# Mutating an antibody Fv against a bacterial XRE family transcriptional regulator

Target sequence: MHLQSGETLRALMKQRGFSMARMGRYAGVSQSFIHRLCTGEKRSCKPRTAEHIAEALDVPVSLLFVLKESPTRGRNVHGSSTRKGSAA

Starting Fv: VH: QVQLQESGPGLVKPSETLSLTCTVSGGSISKYNWNWIRQPPGKGLEWIGYIFLKDDRDYNPSLKSRVSISTDTSKNQFSLKLSSVTAADTAVYYCVRASEFEVEDDDVDDVDTLDIWGQGTMVTVSS VL: DIQLTQSPSFLSASVGDRVTITCRASQGVYYGLAWYQQKPGKAPNLLIYAASNLHSGVPSRFSGSGSGTEFTLTISSLQPEDFATYYCQQNGFETITFGQGTKLEIK

Modelled complex:
């Protein structure tokens, strides 16, 4: 799924009283992941994540996300590191 | 290595404010999710709240009216204040880092996990 | 919010035994569940994250499984250092919560 606007996401989160960590807990992802979506540093997420974010904000998924052609999963899959900051 | 060390008074009088500081070494407080968790003697673990960046924070609803968590980036510290304490607030207090972990499931984006714990400090609320 | 109930609360076992601890959530835990080991006087240590992912440095005799509302921690062959209290934990919608704990001691 492709996020249409990180600014819209952040604005809806503020309006609904969601912190980044609270949204991360609801959607089952890290708060840093939510932060990167809000800033535009990350523009894609798994369909499950998009569904949970839209559910938390009580909006249709299509308001925030569009179905993305998946040119590569590698930017968002496991690497050799098991956590942020452990990659050499 | 990243290490967390709790500090503060071990004894606090009822109705006063419990104040603890966590000093982070080997890493920057400007990253990660920083938590306070407590454990009353002989009992289980209770999450108090977190802070992410300097102003993204949330607290356990049962404690929210009495809790304040803040950061001091110049000292690489974050702190807990818990007001109007009673004997029920007697516990070991832990500061805990949550880190982002990659999950091996192709359908799951990265998750936060409480991975680095301080050694804990006992705080007793007594006259 | 989500409540976690562990069973059993207390377990007596021998070195070499296979042990299973269950954690039940009052609602579905979609993004997974973590398991911690705590020895007396020490902070908890992470064992398992996202229900089944083994944390770095944790012995392979530990494993986690489950989804939805029911999760298990299994120790395939108990070692002397495994006698401790075990907690499940979830990143819930409003709070982070822990199970009440399972104390595992030597028979």
């Amino acid at each position: 799924m492709h996020l249409q606007s990180g600014e819209t996401l952040r604005a809806l989160m503020k309006q609904r009283g969601f912190s980044m960590a609270r949204m991360g807990r609801y959607a089952g992802v890290s708060q840093s992941f939510i932060h990167r979506l809000c800033t535009g540093e990350k523009r894609s997420c798994k369909p499950r994540t998009a569904e949970h974010i839209a559910e938390a904000l009580d909006v249709p998924v299509s308001l925030l996300f569009v179905l993305k052609e998946s040119p590569t999963r590698g930017r968002n899959v496991h690497g050799s590191s098991t956590r942020k900051g452990s990659a050499a | 290595q990243v290490q967390l060390q709790e500090s503060g008074p071990g004894l606090v009088k009822p109705s006063e404010t419990l104040s603890l500081t966590c000093t982070v070494s080997g890493g920057s407080i400007s990253k990660y999710n920083w938590n306070w968790i407590r454990q009353p003697p002989g009992k289980g673990l209770e999450w108090i709240g977190y802070i992410f960046l300097k102003d993204d924070r949330d607290y356990n609803p049962s404690l929210k009216s009495r809790v304040s968590i803040s950061t001091d980036t110049s000292k690489n510290q974050f702190s807990l204040k818990l007001s109007s304490v009673t004997a029920a607030d007697t516990a070991v207090y832990y500061c805990v880092r949550a880190s982002e972990f990659e999950v091996e499931d192709d359908d799951v984006d990265d998750v936060d996990t409480l991975d680095i714990w301080g050694q804990g400090t006992m705080v007793t609320v007594s006259s | 919010d989500i409540q976690l109930t562990q069973s059993p609360s207390f377990l007596s076992a021998s070195v070499g035994d296979r042990v299973t601890i269950t954690c039940r959530a009052s609602q579905g835990v979609y993004y997974g569940l973590a398991w911690y080991q705590q020895k007396p006087g020490k902070a908890p240590n992470l064992l398992i994250y996202a229900a089944s992912n083994l944390h770095s440095g944790v012995p392979s005799r530990f494993s986690g499984s489950g989804s939805g509302t029911e999760f298990t921690l299994t120790i395939s062959s108990l070692q002397p250092e495994d006698f401790a209290t075990y907690y499940c934990q979830q990143n819930g919608f409003e709070t982070i919560t822990f199970g009440q704990g399972t104390k595992l001691e030597i028979k």

The site on the regulator centers on the largely helical stretch from Ser19 to Arg36 and extends toward Lys42, Lys46 and His52, mixing basic side chains with aromatic ones. Antibody residues carry H: or L: for the heavy or light chain, each numbered sequentially, while target residues have no prefix.

Nothing is measured in a lab: every structure and verdict is computed.

## H:S30N and H:V108D

H:Ser30 in CDR-H1 has no stable target contact, and H:Val108 in CDR-H3 only grazes Lys46 and Arg48. For this pair, the predicted binding verdict is favorable, and the candidate becomes the current lead.

H:Asn30 also lacks stable contact, but the pose shifts. H:Asp108 lies against Phe33, Cys45 and Lys46, hydrogen bonding to Thr49 and the Lys46 backbone, while H:Asp109 leaves Val29 and Phe33. An acid plausibly suits this basic neighborhood, though neither mutation is tested alone.

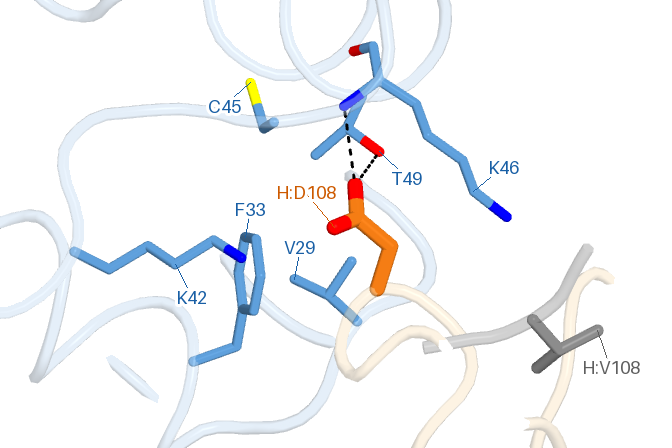
H:V108D near Phe33, Lys46 and Thr49, with the old side chain gray (overlaid on the new pose), the new one orange and target residues blue. Each close-up shows one of several predicted models, with close polar atoms joined by dashes; the text goes by what most predictions agree on, which may be fewer bonds.

## H:F52Y and H:D56Y

In CDR-H2, H:Phe52 rests against Met20, Gln31 and His35. H:Asp56 pairs with Arg10, touches Ser19 and hydrogen bonds to the Met20 backbone. Predicted engagement of the target wanes sharply, so the lead stays.

No reliable pose emerges. Lost charge or added bulk could be responsible.

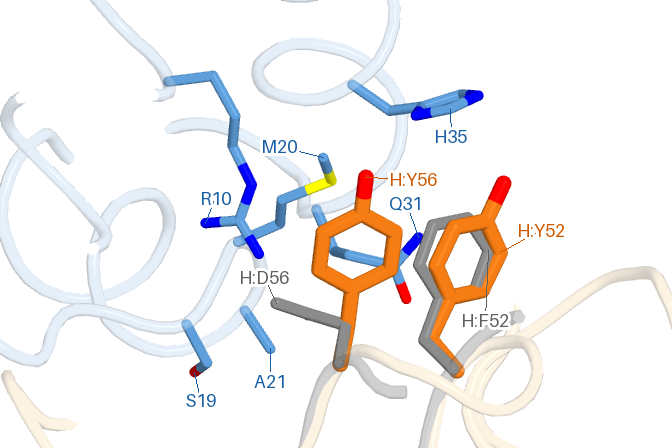
H:F52Y and H:D56Y overlaid on the earlier pose, near Arg10, Met20 and His35.

## H:D108A and H:D112L

H:Asp108 holds the Lys46 backbone, while H:Asp112, also in CDR-H3, touches Ser30 and hydrogen bonds to the Gln31 backbone. The computed verdict is a large loss, and both mutations are dropped.

This candidate cannot be placed with confidence. Neither new side chain can accept a hydrogen bond, which may be why.

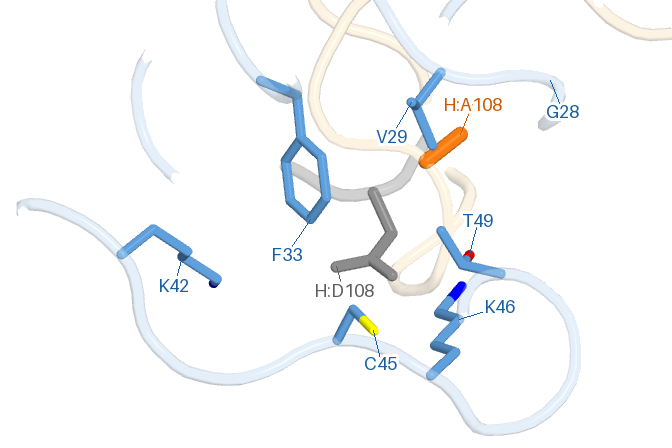
H:D108A overlaid on the earlier pose, near Phe33, Cys45 and Lys46.

## H:N33D

H:Asn33 in CDR-H1 hydrogen bonds to Gln31. Here the predicted binding verdict is unfavorable, so asparagine stays.

H:Asp33 touches Gln31 without that bond, and H:Asp112 loses its packing there. The position may need the amide's hydrogen bond donor.

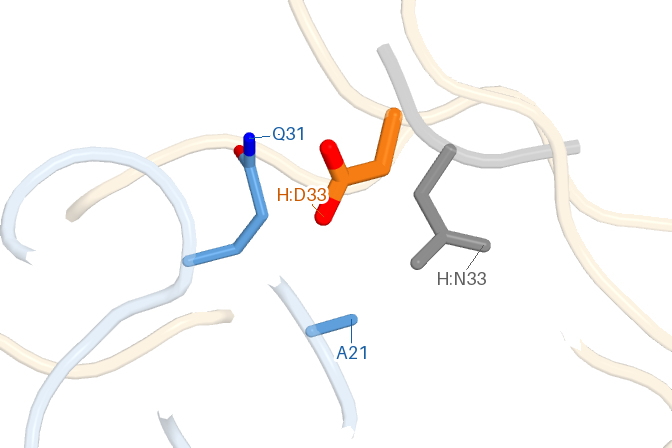
H:N33D beside Ala21 and Gln31.

## L:Y30W and L:Y31H

In the current lead's CDR-L1, L:Tyr30 contacts Arg48 and L:Tyr31 contacts Gly28. Modelled engagement persists about unchanged, and the tyrosines stay.

L:Trp30 covers Ala27, Gly28 and His52, whereas L:His31 makes no lasting contact. The effects may cancel.

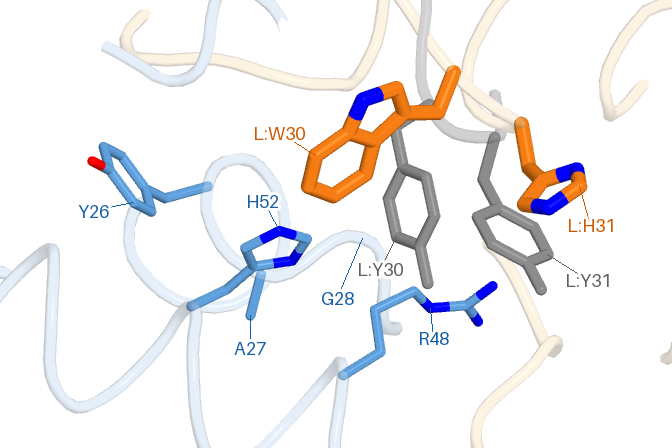
L:Y30W and L:Y31H near Gly28, Arg48 and His52.

## H:D106T

H:Asp106 in CDR-H3 leans on Lys46. The computed verdict is neutral, leaving the lead as it is.

Threonine only brushes Lys46, and the hydrogen bonds from H:Asn33 to Gln31 and H:Asp108 to Thr49 disappear. That tolerance suggests H:N33D suffers from more than a missing bond, perhaps its added charge.

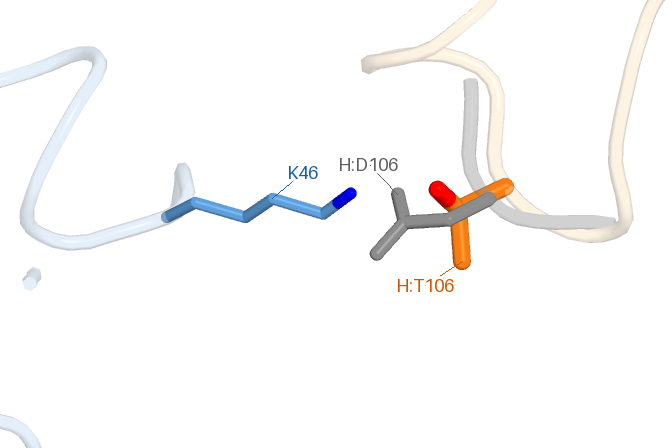
H:D106T beside Lys46.

## H:R57L

H:Arg57 in CDR-H2 scarcely reaches Ser19. With leucine, the predicted binding verdict is favorable, making this the current lead.

H:Leu57 is equally peripheral. Elsewhere, H:Tyr50 trades Ser19 for Gln31, and H:Glu102 meets Arg83 and Lys84. Removing a positive charge near a basic target may help.

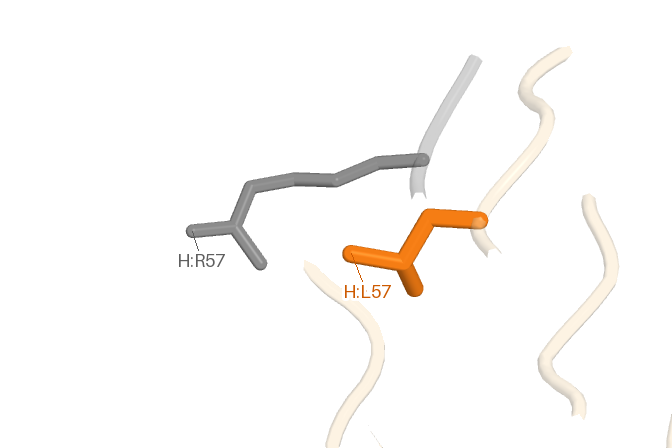
H:R57L, with no target residue close enough to draw.

## H:F52N and H:R97V

H:Phe52 spans Met20, Gln31 and His35, while H:Arg97 in CDR-H3 skims Ala87 and Ala88. Predicted engagement falls steeply, and the candidate is set aside.

H:Asn52 hydrogen bonds to Gln31 but gives up Met20 and His35, and H:Val97 has no consistent contact. Losing the ring is a plausible cost, although the second mutation could also disturb the base of CDR-H3.

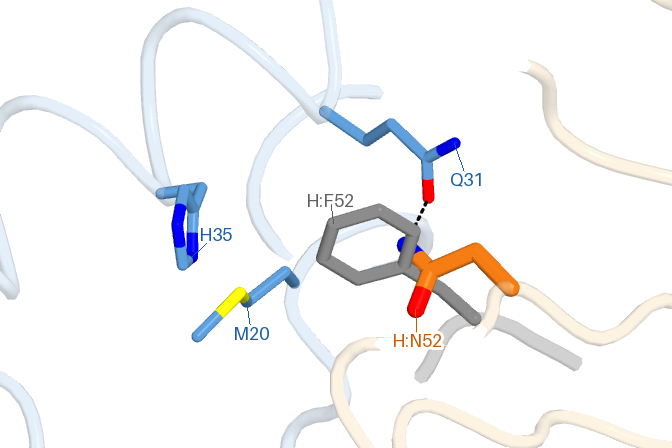
H:F52N near Met20, Gln31 and His35.

## H:D107E and H:D110N

In CDR-H3, H:Asp107 touches Phe33 and forms salt bridges with Arg36 and Lys42, while H:Asp110 pairs with Arg83. The computed verdict is neutral, and neither mutation is kept.

H:Glu107 preserves those bridges, whereas H:Asn110 merely grazes Val29, Ser30 and Arg83. Apparently either acid fits at H:107, and the Arg83 bridge is dispensable.

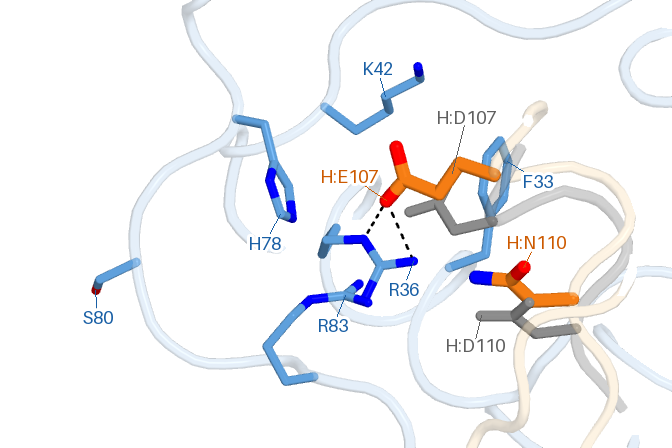
H:D107E and H:D110N near Phe33, Arg36, Lys42 and Arg83.

## L:G92R

L:Gly92 in CDR-L3 hydrogen bonds to Arg25 through its backbone. The predicted binding verdict on arginine is favorable, and it joins the current lead.

L:Arg92 hardly touches Arg25, but L:Glu94 gains a hydrogen bond to Tyr26 and H:Tyr50 regains Ser19. The benefit may be indirect, since replacing glycine restricts a loop's flexibility.

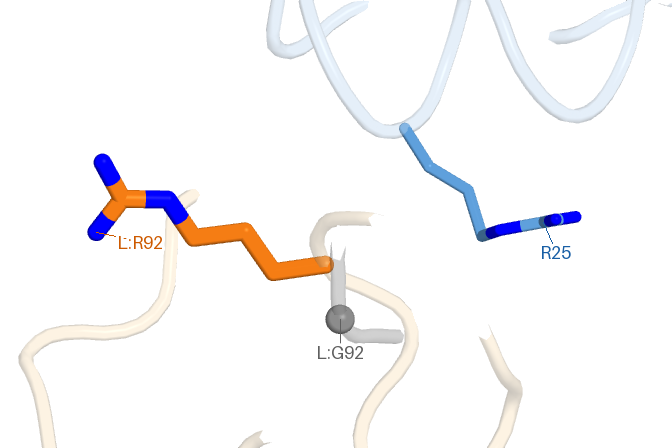
L:G92R beside Arg25.

## L:F93S

L:Phe93 sits against Tyr26, its backbone bonded to Arg25. Modelled engagement wanes, so phenylalanine stays.

Serine retains a backbone bond to Arg25 but loses Tyr26, as does the L:Glu94 hydrogen bond. A small polar side chain probably covers that ring poorly.

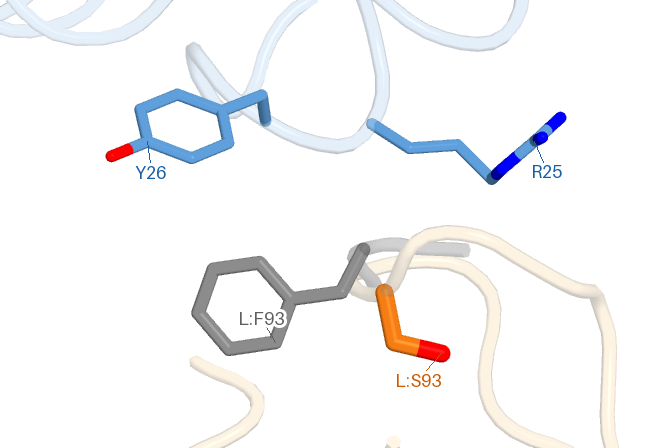
L:F93S near Arg25 and Tyr26.

## H:K31S and L:N91F

H:Lys31 in CDR-H1 has no stable contact, and L:Asn91 in CDR-L3 touches Arg25. The computed verdict is a gain, and both mutations enter the current lead.

H:Ser31 stays off the interface, while L:Phe91 still touches Arg25. The contacts do not explain the gain; a broader surface against arginine or one less positive charge could contribute.

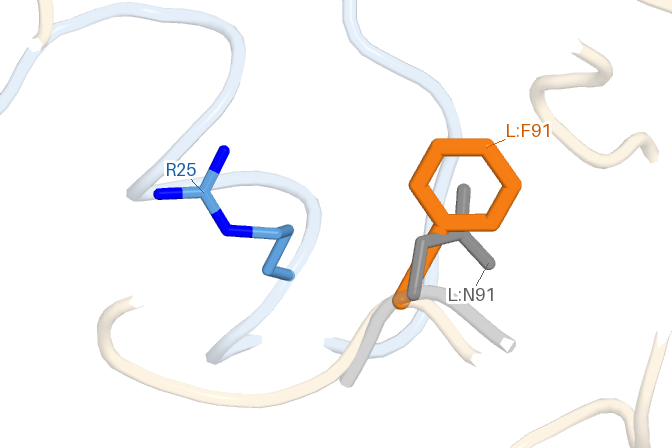
L:N91F beside Arg25.

## H:D108S and L:F93P

H:Asp108 contacts Phe33, Cys45 and Lys46, and L:Phe93 contacts Arg25 and Tyr26. For this pair, the predicted binding verdict is strongly unfavorable, and the lead stands.

The pose shifts: H:Ser108 bonds to Arg48 instead, H:Asp107 leaves Phe33, and H:Asp58 loses its Arg22 bridge. L:Pro93 keeps its predecessor's contacts, so suspicion falls on the lost acid, though proline could also strain its loop.

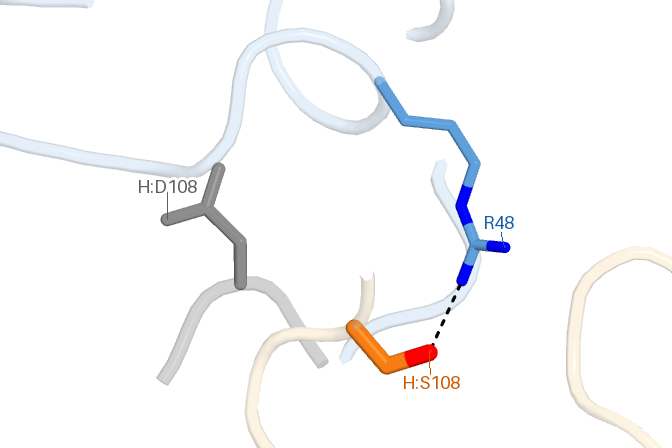
H:D108S near Arg48, with the old binder overlaid on the new pose.

## H:D58W and H:D107W

H:Asp58 in CDR-H2 hydrogen bonds to Ser19 and forms salt bridges with Arg22 and Arg25. H:Asp107 pairs with Arg36 and Lys42. Predicted engagement drops sharply, and both acids stay.

The placement is too uncertain to read contacts from. Tryptophan cannot form salt bridges and may also crowd these sites.

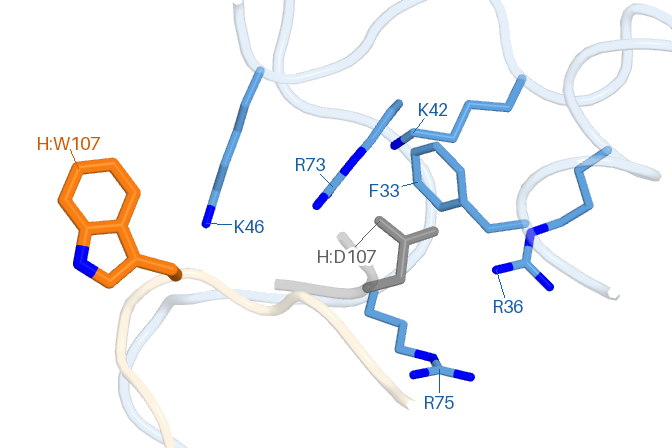
H:D107W overlaid on the earlier pose, near Phe33, Arg36 and Lys42.

## L:E94D

L:Glu94 in CDR-L3 pairs with Arg22 and hydrogen bonds to Tyr26 and, through its backbone, Arg25. The computed verdict is neutral, so glutamate stays.

Aspartate reproduces these contacts, suggesting that either length of acid fits.

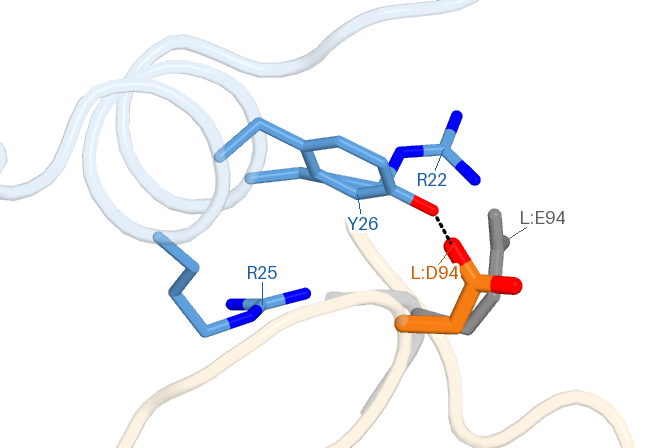
L:E94D near Arg22, Arg25 and Tyr26.

## The final design and what the target favors

The best design carries H:S30N, H:K31S, H:R57L, H:V108D, L:N91F and L:G92R. Its predicted binding is far better than the starting design's, and its interface is modelled confidently.

Final Fv: VH: QVQLQESGPGLVKPSETLSLTCTVSGGSINSYNWNWIRQPPGKGLEWIGYIFLKDDLDYNPSLKSRVSISTDTSKNQFSLKLSSVTAADTAVYYCVRASEFEVEDDDDDDVDTLDIWGQGTMVTVSS VL: DIQLTQSPSFLSASVGDRVTITCRASQGVYYGLAWYQQKPGKAPNLLIYAASNLHSGVPSRFSGSGSGTEFTLTISSLQPEDFATYYCQQFRFETITFGQGTKLEIK

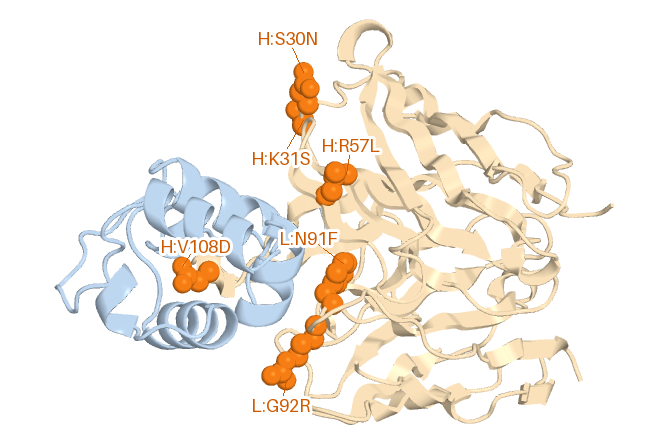
The final complex, with the target pale blue, the binder pale orange and mutated side chains as orange spheres.

The predictions favor acids facing the target's basic residues: H:Asp58 at Arg22 and Arg25, either acid at H:107 for Arg36 and Lys42, and either at L:94 for Arg22. H:Glu100, never mutated, also pairs with Arg36. Aspartates at H:56, H:108 and H:112 hold the target's backbone, though the evidence for them, as for H:58, H:107 and H:52, comes from paired mutations.

Among these charges, the predictions favor rings: H:Phe52 against Met20 and His35, L:Phe93 against Tyr26, and possibly L:Phe91 against Arg25. Gln31 prefers a neutral amide to an acid at H:33, and peripheral positions such as H:57 and L:92 can help without adding direct contacts. The predictions discourage swapping the anchoring acids for uncharged side chains, whether small or bulky, and shrinking H:Phe52 or L:Phe93 to small polar residues.